# Nanobody swaps against a bacterial cold shock domain

A lone tryptophan marks the binding site on this bacterial cold shock domain-containing protein. It lies on a sheet beside phenylalanines and a tyrosine, with lysines and acidic residues around the margins. The binder is a nanobody, and both chains are numbered sequentially. Every structure and binding effect described here is computed, and none is measured.

Target: MAELKDGKIKWFDEKKGYGFIIDENDDLIFLHFSAVPTGEIKNLKSGTPVKFNSELDGEVLRAKDVTFN

Starting nanobody: EVQLLESGGGLVQPGGSLRLSCAASGRTRSLAAMGWFRQAPGKGREFVATIPLAVGTTYYGDSVKGRFTISRDNSKNTAYLQMNSLRAEDTAVYYCAALKEEYDGEVREEEVDYWGQGTQVTVSS

Computed backbone of the complex, before any changes:
């Protein structure tokens, strides 16, 4: 299993159902609400540390398996 | 950093079409959106269009709605501006813009993080 990456919630818009994680290299990772455990959606405040997997879709990194401390 | 390279400008007759391209290179994964502005002689820089690089809505300035279409190629970090039904008032230097933030609506000049060098579009009979 690949090592989880470190990042922070840059922003998340509950009306749109998506936002971005920003990683330690300032890369943007697209965050759809489906990548977040149901009980953790309330934790999507800007600046919140997360661990995550990502996958590449074209040139866009998409978050998977987002976890919180 | 991000570098932006525009191409496709030129001279065209009223009613004609041009397609502008903007290739982004460098730290392109820091970008949320790309877009176009233009500057006519003696005027400030005017918003033309934006497109988000992942998911979201395109936006257009009122003066170009219905005539211009912004698009992108996800595999190339490239944005395109298809300009149809061109008019003399479309004559301007067109600047590619890149943004680290996503905006809902028209983008102000001061919100742009990276600029291209511009490409001249001249519409003249």
């Amino acid at each position: 299993m690949a090592e989880l990456k470190d990042g922070k919630i840059k922003w998340f818009d509950e009306k749109k159902g998506y936002g971005f994680i920003i990683d330690e290299n300032d890369d943007l990772i697209f965050l759809h609400f489906s990548a977040v455990p149901t009980g953790e959606i309330k934790n999507l405040k800007s600046g919140t540390p997360v661990k995550f997997n990502s996958e590449l879709d074209g040139e866009v990194l998409r978050a998977k398996d987002v976890t919180f401390n | 950093e991000v570098q932006l390279l525009e191409s496709g400008g030129g001279l065209v007759q009223p009613g004609g079409s041009l397609r502008l391209s903007c290739a982004a290179s460098g730290r392109t994964r820091s970008l949320a959106a790309m877009g176009w502005f233009r500057q006519a002689p003696g005027k400030g820089r005017e918003f033309v269009a934006t497109i988000p690089l992942a998911v979201g809505t395109t936006y257009y300035g009122d003066s170009v709605k219905g005539r211009f279409t912004i698009s992108r190629d996800n595999s190339k970090n490239t944005a395109y501006l298809q300009m149809n039904s061109l008019r003399a008032e479309d004559t301007a230097v067109y600047y590619c813009a890149a943004l680290k933030e996503e905006y809902d609506g028209e983008v102000r000049e001061e919100e742009v993080d990276y600029w291209g060098q511009g490409t001249q579009v001249t519409v003249s009979s």

Each trial makes swaps in the template, meaning the best nanobody so far, and is judged against it.

## Trial 1

The calculation strongly disfavors p.Arg29Glu/p.Leu31Pro/p.Glu102Trp, which finds no reliable pose. In the template, Arg29 of CDR1 lies against target Asp27 and Leu61 and pairs backbones with target Leu28. Binder Leu31 only grazes that leucine, while Glu102 of CDR3 hydrogen-bonds to target Tyr18. A carboxylate beside an aspartate, a proline-constrained loop or the lost hydrogen bond could each be responsible.

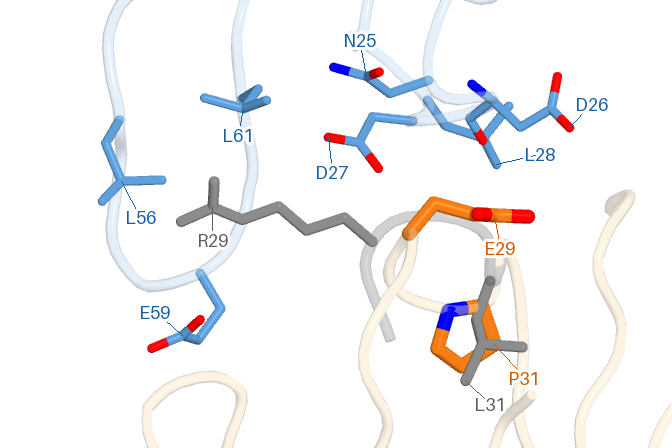
Swaps p.Arg29Glu/p.Leu31Pro laid onto the template's pose near target Asp27, Leu28 and Leu61, with old side chains gray, new ones orange and target residues blue. These views use one predicted model apiece and draw its polar contacts as dashes; the description keeps to bonds found in a majority of the models.

## Trial 2

With p.Ala32Leu, the nanobody is less likely to bind, by the model. The original CDR1 alanine just brushes target Leu28, and the leucine variant has no dependable placement. Its branched shape may fit poorly here, but the contacts do not establish a cause.

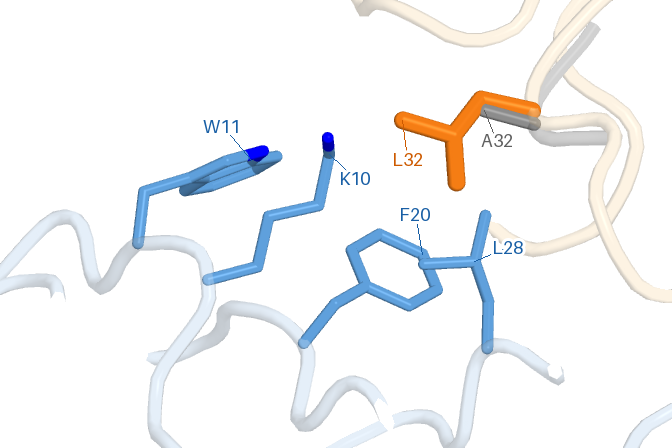
Swap p.Ala32Leu with target Trp11, Phe20 and Leu28.

## Trial 3

The combination p.Arg27Val/p.Ser30Tyr/p.Val55Leu is heavily disfavored by the calculation, and its pose is uncertain. Binder Arg27 normally forms a salt bridge with target Asp27 and a hydrogen bond to the backbone of target Asn25; a valine side chain can do neither. The other swaps enlarge binder Ser30, which skims target Asp26 and Leu28, and Val55 of CDR2, which rests on target Tyr18 and Phe30. Lost polar bonds and crowding are both plausible.

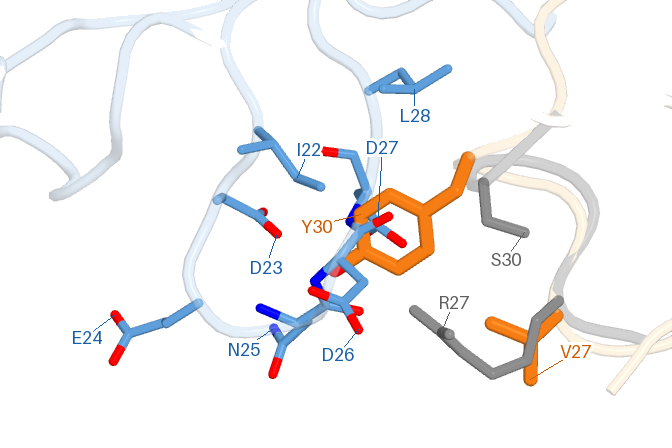
Swaps p.Arg27Val/p.Ser30Tyr laid onto the template's pose beside target Asn25, Asp26, Asp27 and Leu28.

## Trial 4

The model finds p.Arg27His/p.Leu31Phe about as likely to bind as the template, which is retained. Binder His27 keeps the hydrogen bond to the target's Asn25 backbone, leans on Asp26 and replaces the Asp27 salt bridge with a hydrogen bond. Binder Phe31 grazes target Leu28 much as leucine does. This suggests that a hydrogen-bond donor can serve at position 27 without a full charge.

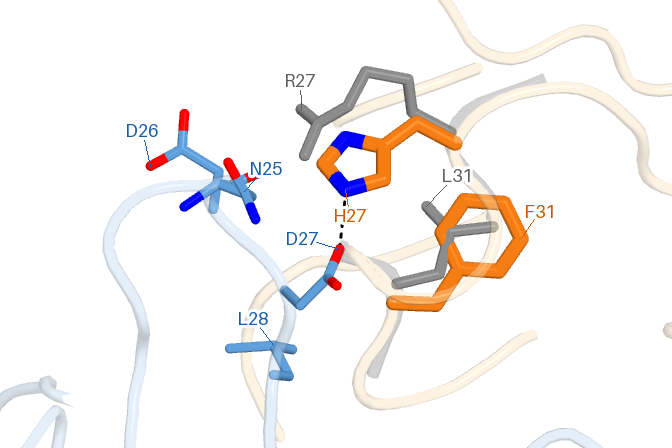
Swaps p.Arg27His/p.Leu31Phe with target Asn25, Asp26, Asp27 and Leu28.

## Trial 5

For p.Arg27Tyr/p.Asp104Gly, modelled binding is far less likely, and no trustworthy pose emerges. The swaps remove the binder's salt bridges from Arg27 to target Asp27 and from Asp104 to target Lys16. Tyrosine can donate a hydrogen bond, but perhaps not from the right place, and glycine may loosen CDR3. Their effects cannot be separated.

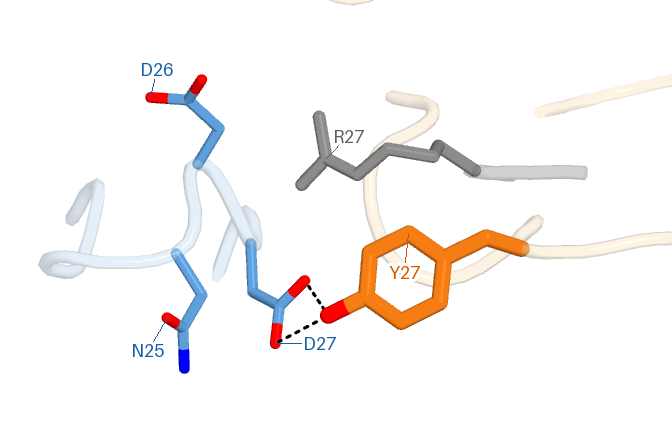
Swap p.Arg27Tyr with target Asn25, Asp26 and Asp27.

## Trial 6

The calculation comes down hard against p.Arg29Ser/p.Lys100Glu/p.Glu101Asp, leaving the binding mode unresolved. Serine lacks the long chain that binder Arg29 lays across target Asp27 and Leu61. In CDR3, the template holds target Lys10 through a backbone hydrogen bond from Lys100 and a salt bridge from Glu101. Reversing one charge and shortening its neighbor might disturb that arrangement, but no single swap can be blamed.

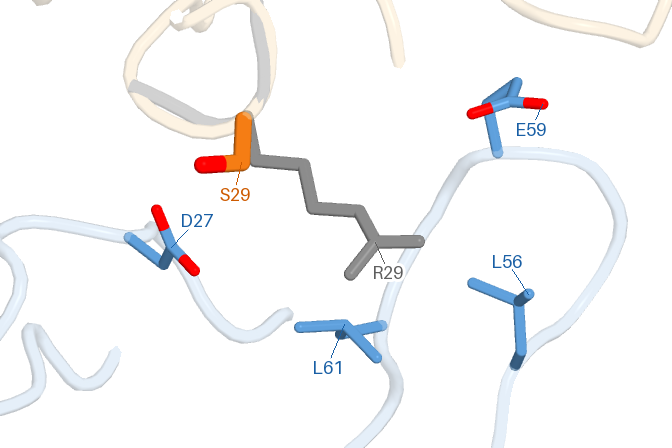
Swap p.Arg29Ser laid onto the template's pose near target Asp27, Leu56, Glu59 and Leu61.

## Trial 7

The swap p.Val55Thr is favored by the calculation and enters the template. Binder Val55 sits against target Tyr18 and Phe30, whereas threonine keeps only the tyrosine contact in this pose. Threonine has nearly the same shape, with a hydroxyl replacing a methyl, which may suit a partly exposed spot. No new bond appears to explain the gain.

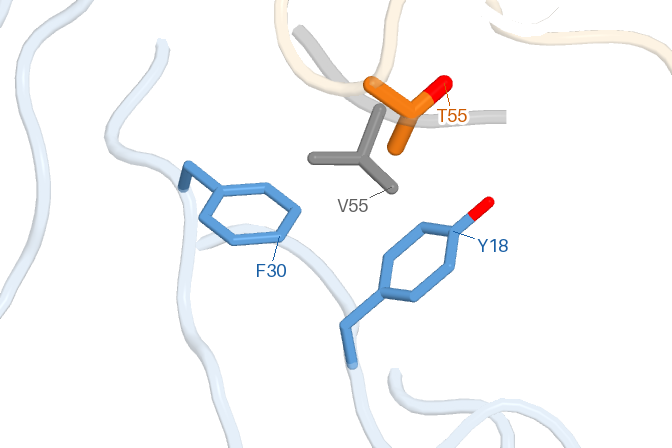
Swap p.Val55Thr with target Tyr18 and Phe30.

## Trial 8

By the model, p.Ala32Phe makes binding more likely, so it joins Thr55 in the template. Where alanine only brushes target Leu28, the new ring settles against target Phe20. The hydrogen bond from binder Glu102 to target Tyr18 disappears, as does the salt bridge from binder Asp104 to target Lys16. Aromatic packing apparently outweighs these losses. Given the leucine result, ring shape probably matters more than added bulk.

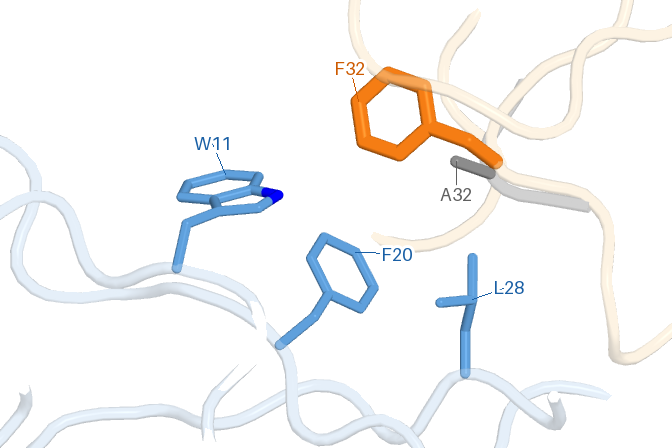
Swap p.Ala32Phe with target Trp11, Phe20 and Leu28.

## Trial 9

Predicted binding becomes much less likely with p.Arg29Tyr/p.Phe32Trp/p.Leu53Met, and the pose is unreliable. Tyrosine removes binder Arg29's flexible, charged chain from beside target Asp27. Tryptophan enlarges the ring that meets target Phe20, and methionine replaces a CDR2 leucine in glancing contact with target Val60. Crowding in CDR1 is one possible reading.

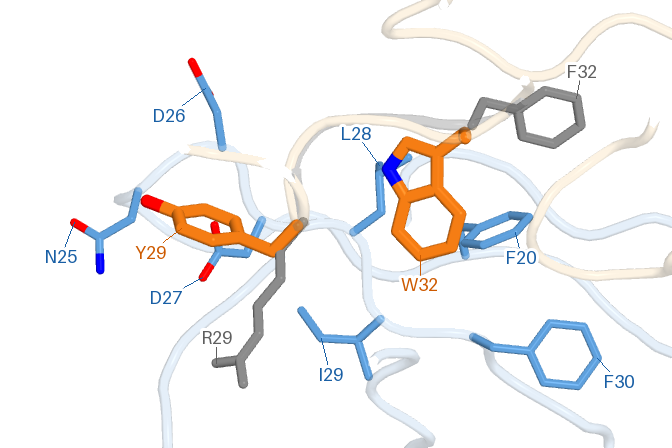
Swaps p.Arg29Tyr/p.Phe32Trp laid onto the template's pose near target Phe20, Asp27, Leu28 and Phe30.

## Trial 10

The set p.Ser30Tyr/p.Phe32Trp/p.Ala54Val is sharply disfavored by the calculation, with no convincing placement on the target. Every swap adds bulk: at binder Ser30 near target Asp26, at binder Phe32 against target Phe20, and at binder Ala54, which nestles among target Phe20, Phe30 and Val60. The fairly flat sheet may leave too little room for them together.

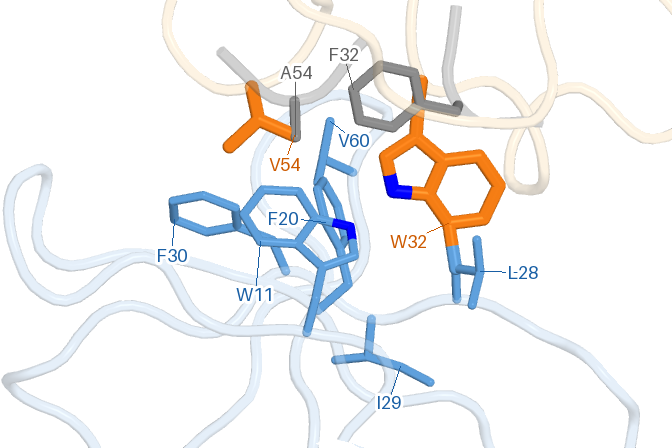
Swaps p.Ala54Val/p.Phe32Trp with target Phe20, Phe30 and Val60.

## Trial 11

The model rates p.Ser30Arg/p.Glu101Gly less likely to bind. Binder Arg30 turns serine's faint contact into a salt bridge with target Asp26. Binder Gly101, however, gives up the salt bridge to target Lys10 and scarcely reaches it. The exchange suggests that the Lys10 pairing is the more valuable, although glycine's flexibility or arginine's bulk could also contribute.

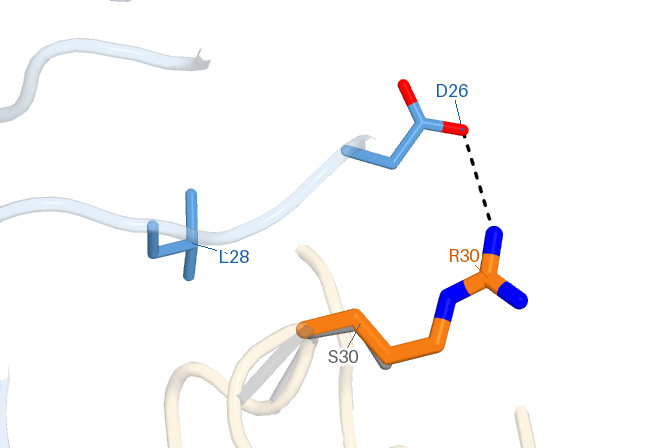
Swap p.Ser30Arg with target Asp26 and Leu28.

## Trial 12

The pair p.Arg29Ala/p.Ala54Tyr is far less likely to bind, by the model, and gives no credible pose. Alanine strips away the binder side chain that covers target Asp27 and Leu61. Tyrosine puts a large ring where binder Ala54 sits close to target Phe20, Phe30 and Val60. Either a gap or a clash could account for the result.

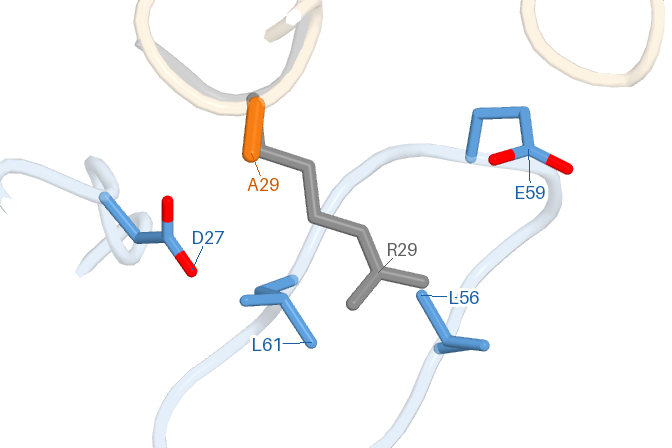
Swap p.Arg29Ala laid onto the template's pose near target Asp27, Leu56, Glu59 and Leu61.

## Trial 13

The calculation favors p.Ser30Thr/p.Phe32Ala/p.Glu101Asp, which becomes the template. Binder Thr30 presses on target Asp26, which serine only skims. The shorter Asp101 keeps the salt bridge to target Lys10 and adds a hydrogen bond to target Trp11.

Restoring binder Ala32 leaves only light contact with target Phe20, and binder Ala54 also leaves that ring. Binder Glu102 now lies against target Phe20 and Tyr18 and regains its hydrogen bond to the tyrosine. Removing Phe32 may let CDR3 settle closer, though the credit belongs to the swaps as a group. The presence of Asp101 here suggests that it was not the sole problem in trial 6.

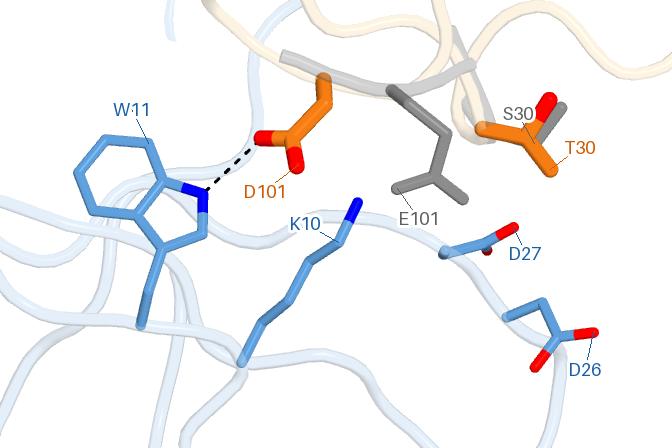
Swaps p.Ser30Thr/p.Glu101Asp with target Lys10, Trp11, Asp26 and Asp27.

## Trial 14

On its own, p.Leu53Tyr is disfavored by the calculation. The tyrosine makes fuller contact with target Val60 than leucine does, and binder Ala54 returns to target Phe20. However, binder Thr55 loses the contact it has in this template with target Phe30, and binder Glu102 lifts away from target Trp11 and Phe20. The local gain seems to cost the fit across the aromatic patch.

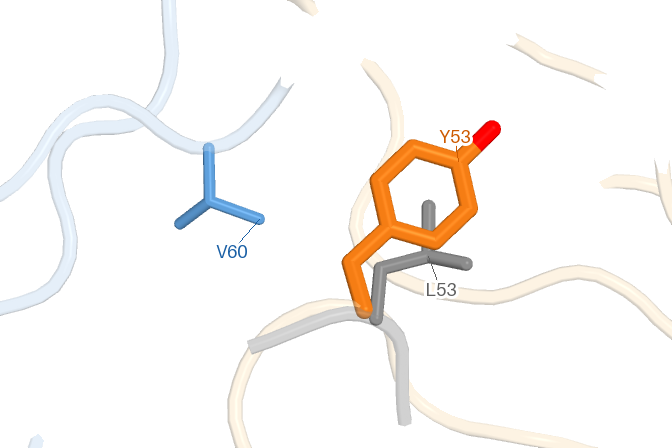
Swap p.Leu53Tyr with target Val60.

## Trial 15

Binding is more likely with p.Pro52Phe/p.Thr57Ser, by the model, and both swaps are carried forward. Neither original CDR2 residue holds a steady target contact. Binder Ser57 still has none, and Phe52 only grazes target Lys16 and Tyr18. Elsewhere, binder Arg29 gains a salt bridge to target Glu59, and framework Asn74 comes to rest on target Val60. The benefit may be indirect, through a reshaped CDR2 that seats the nanobody differently.

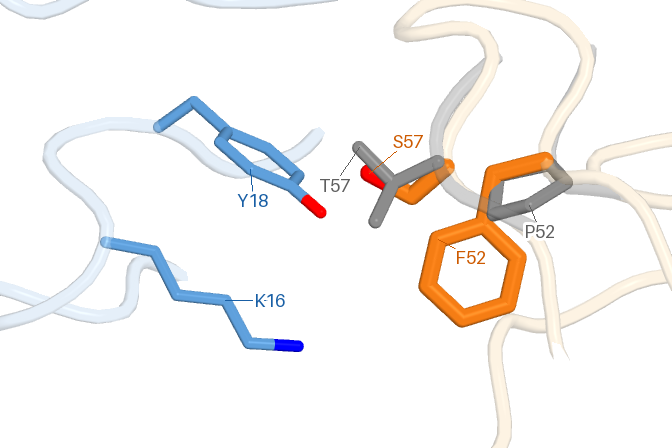
Swaps p.Pro52Phe/p.Thr57Ser with target Lys16 and Tyr18.

## Trial 16

The calculation disfavors p.Arg27Gly/p.Ala54Pro. Binder Gly27 forfeits arginine's bonds to target Asn25 and Asp27. Binder Pro54 keeps alanine's contact with target Phe30 and its backbone hydrogen bond to target Arg62, while also reaching Phe20 and Val60. Binder Ala32 and Phe52 gain aromatic contacts too, but Thr55 leaves target Tyr18 and Glu102 leaves target Phe20. The added packing apparently fails to repay these losses.

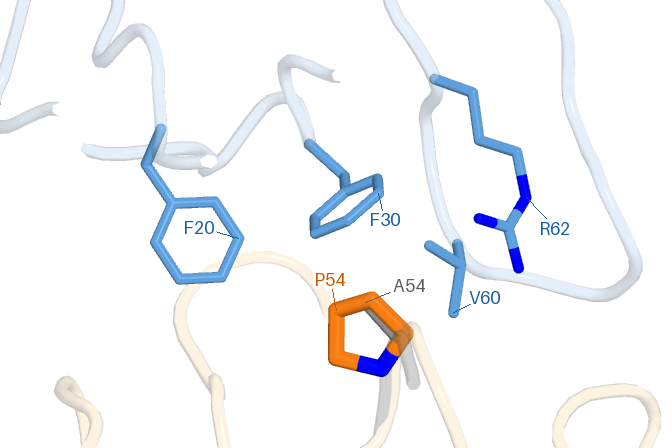
Swap p.Ala54Pro with target Phe20, Phe30, Val60 and Arg62.

## The final template

The best design comes from trial 15 and differs from the start by p.Ser30Thr/p.Pro52Phe/p.Val55Thr/p.Thr57Ser/p.Glu101Asp. The model finds it far more likely to bind than the starting nanobody and places its interface with confidence.

Final nanobody: EVQLLESGGGLVQPGGSLRLSCAASGRTRTLAAMGWFRQAPGKGREFVATIFLATGSTYYGDSVKGRFTISRDNSKNTAYLQMNSLRAEDTAVYYCAALKDEYDGEVREEEVDYWGQGTQVTVSS

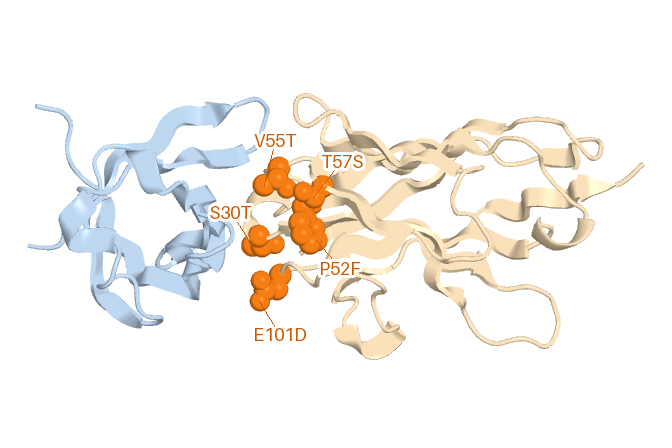
The whole final complex, with the target pale blue, the binder pale orange and side chains that differ from the start as orange spheres.

## What this target wants

At the target's acidic edge, the predictions favor a hydrogen-bond donor at binder position 27, either arginine or possibly histidine, and a small threonine at 30. Binder Arg29 spans target Asp27, Leu56 and Leu61, pairs backbones with Leu28 and bridges to Glu59. Every variant replacing it is strongly disfavored, though always alongside other swaps. Framework Asn74 and Asn77 add contacts on the target's Glu59–Val60 stretch.

Over the aromatic patch, the predictions favor compact Ala54 and Thr55 in CDR2, supported by the Phe52/Ser57 pair. In CDR3 they favor acids: Asp101 for target Lys10 and Trp11, Glu102 across target Trp11, Tyr18 and Phe20, and Asp104 for target Lys16. Binder Lys100 also holds target Lys10 through a backbone hydrogen bond.

The calculations argue against leucine at binder position 32, tyrosine at 53, and combinations that remove the polar anchors or crowd positions 30, 32 and 54. Phenylalanine at 32 helps in one setting, but the best design has alanine there. Extra packing is favored only when it outweighs what it displaces elsewhere in the interface.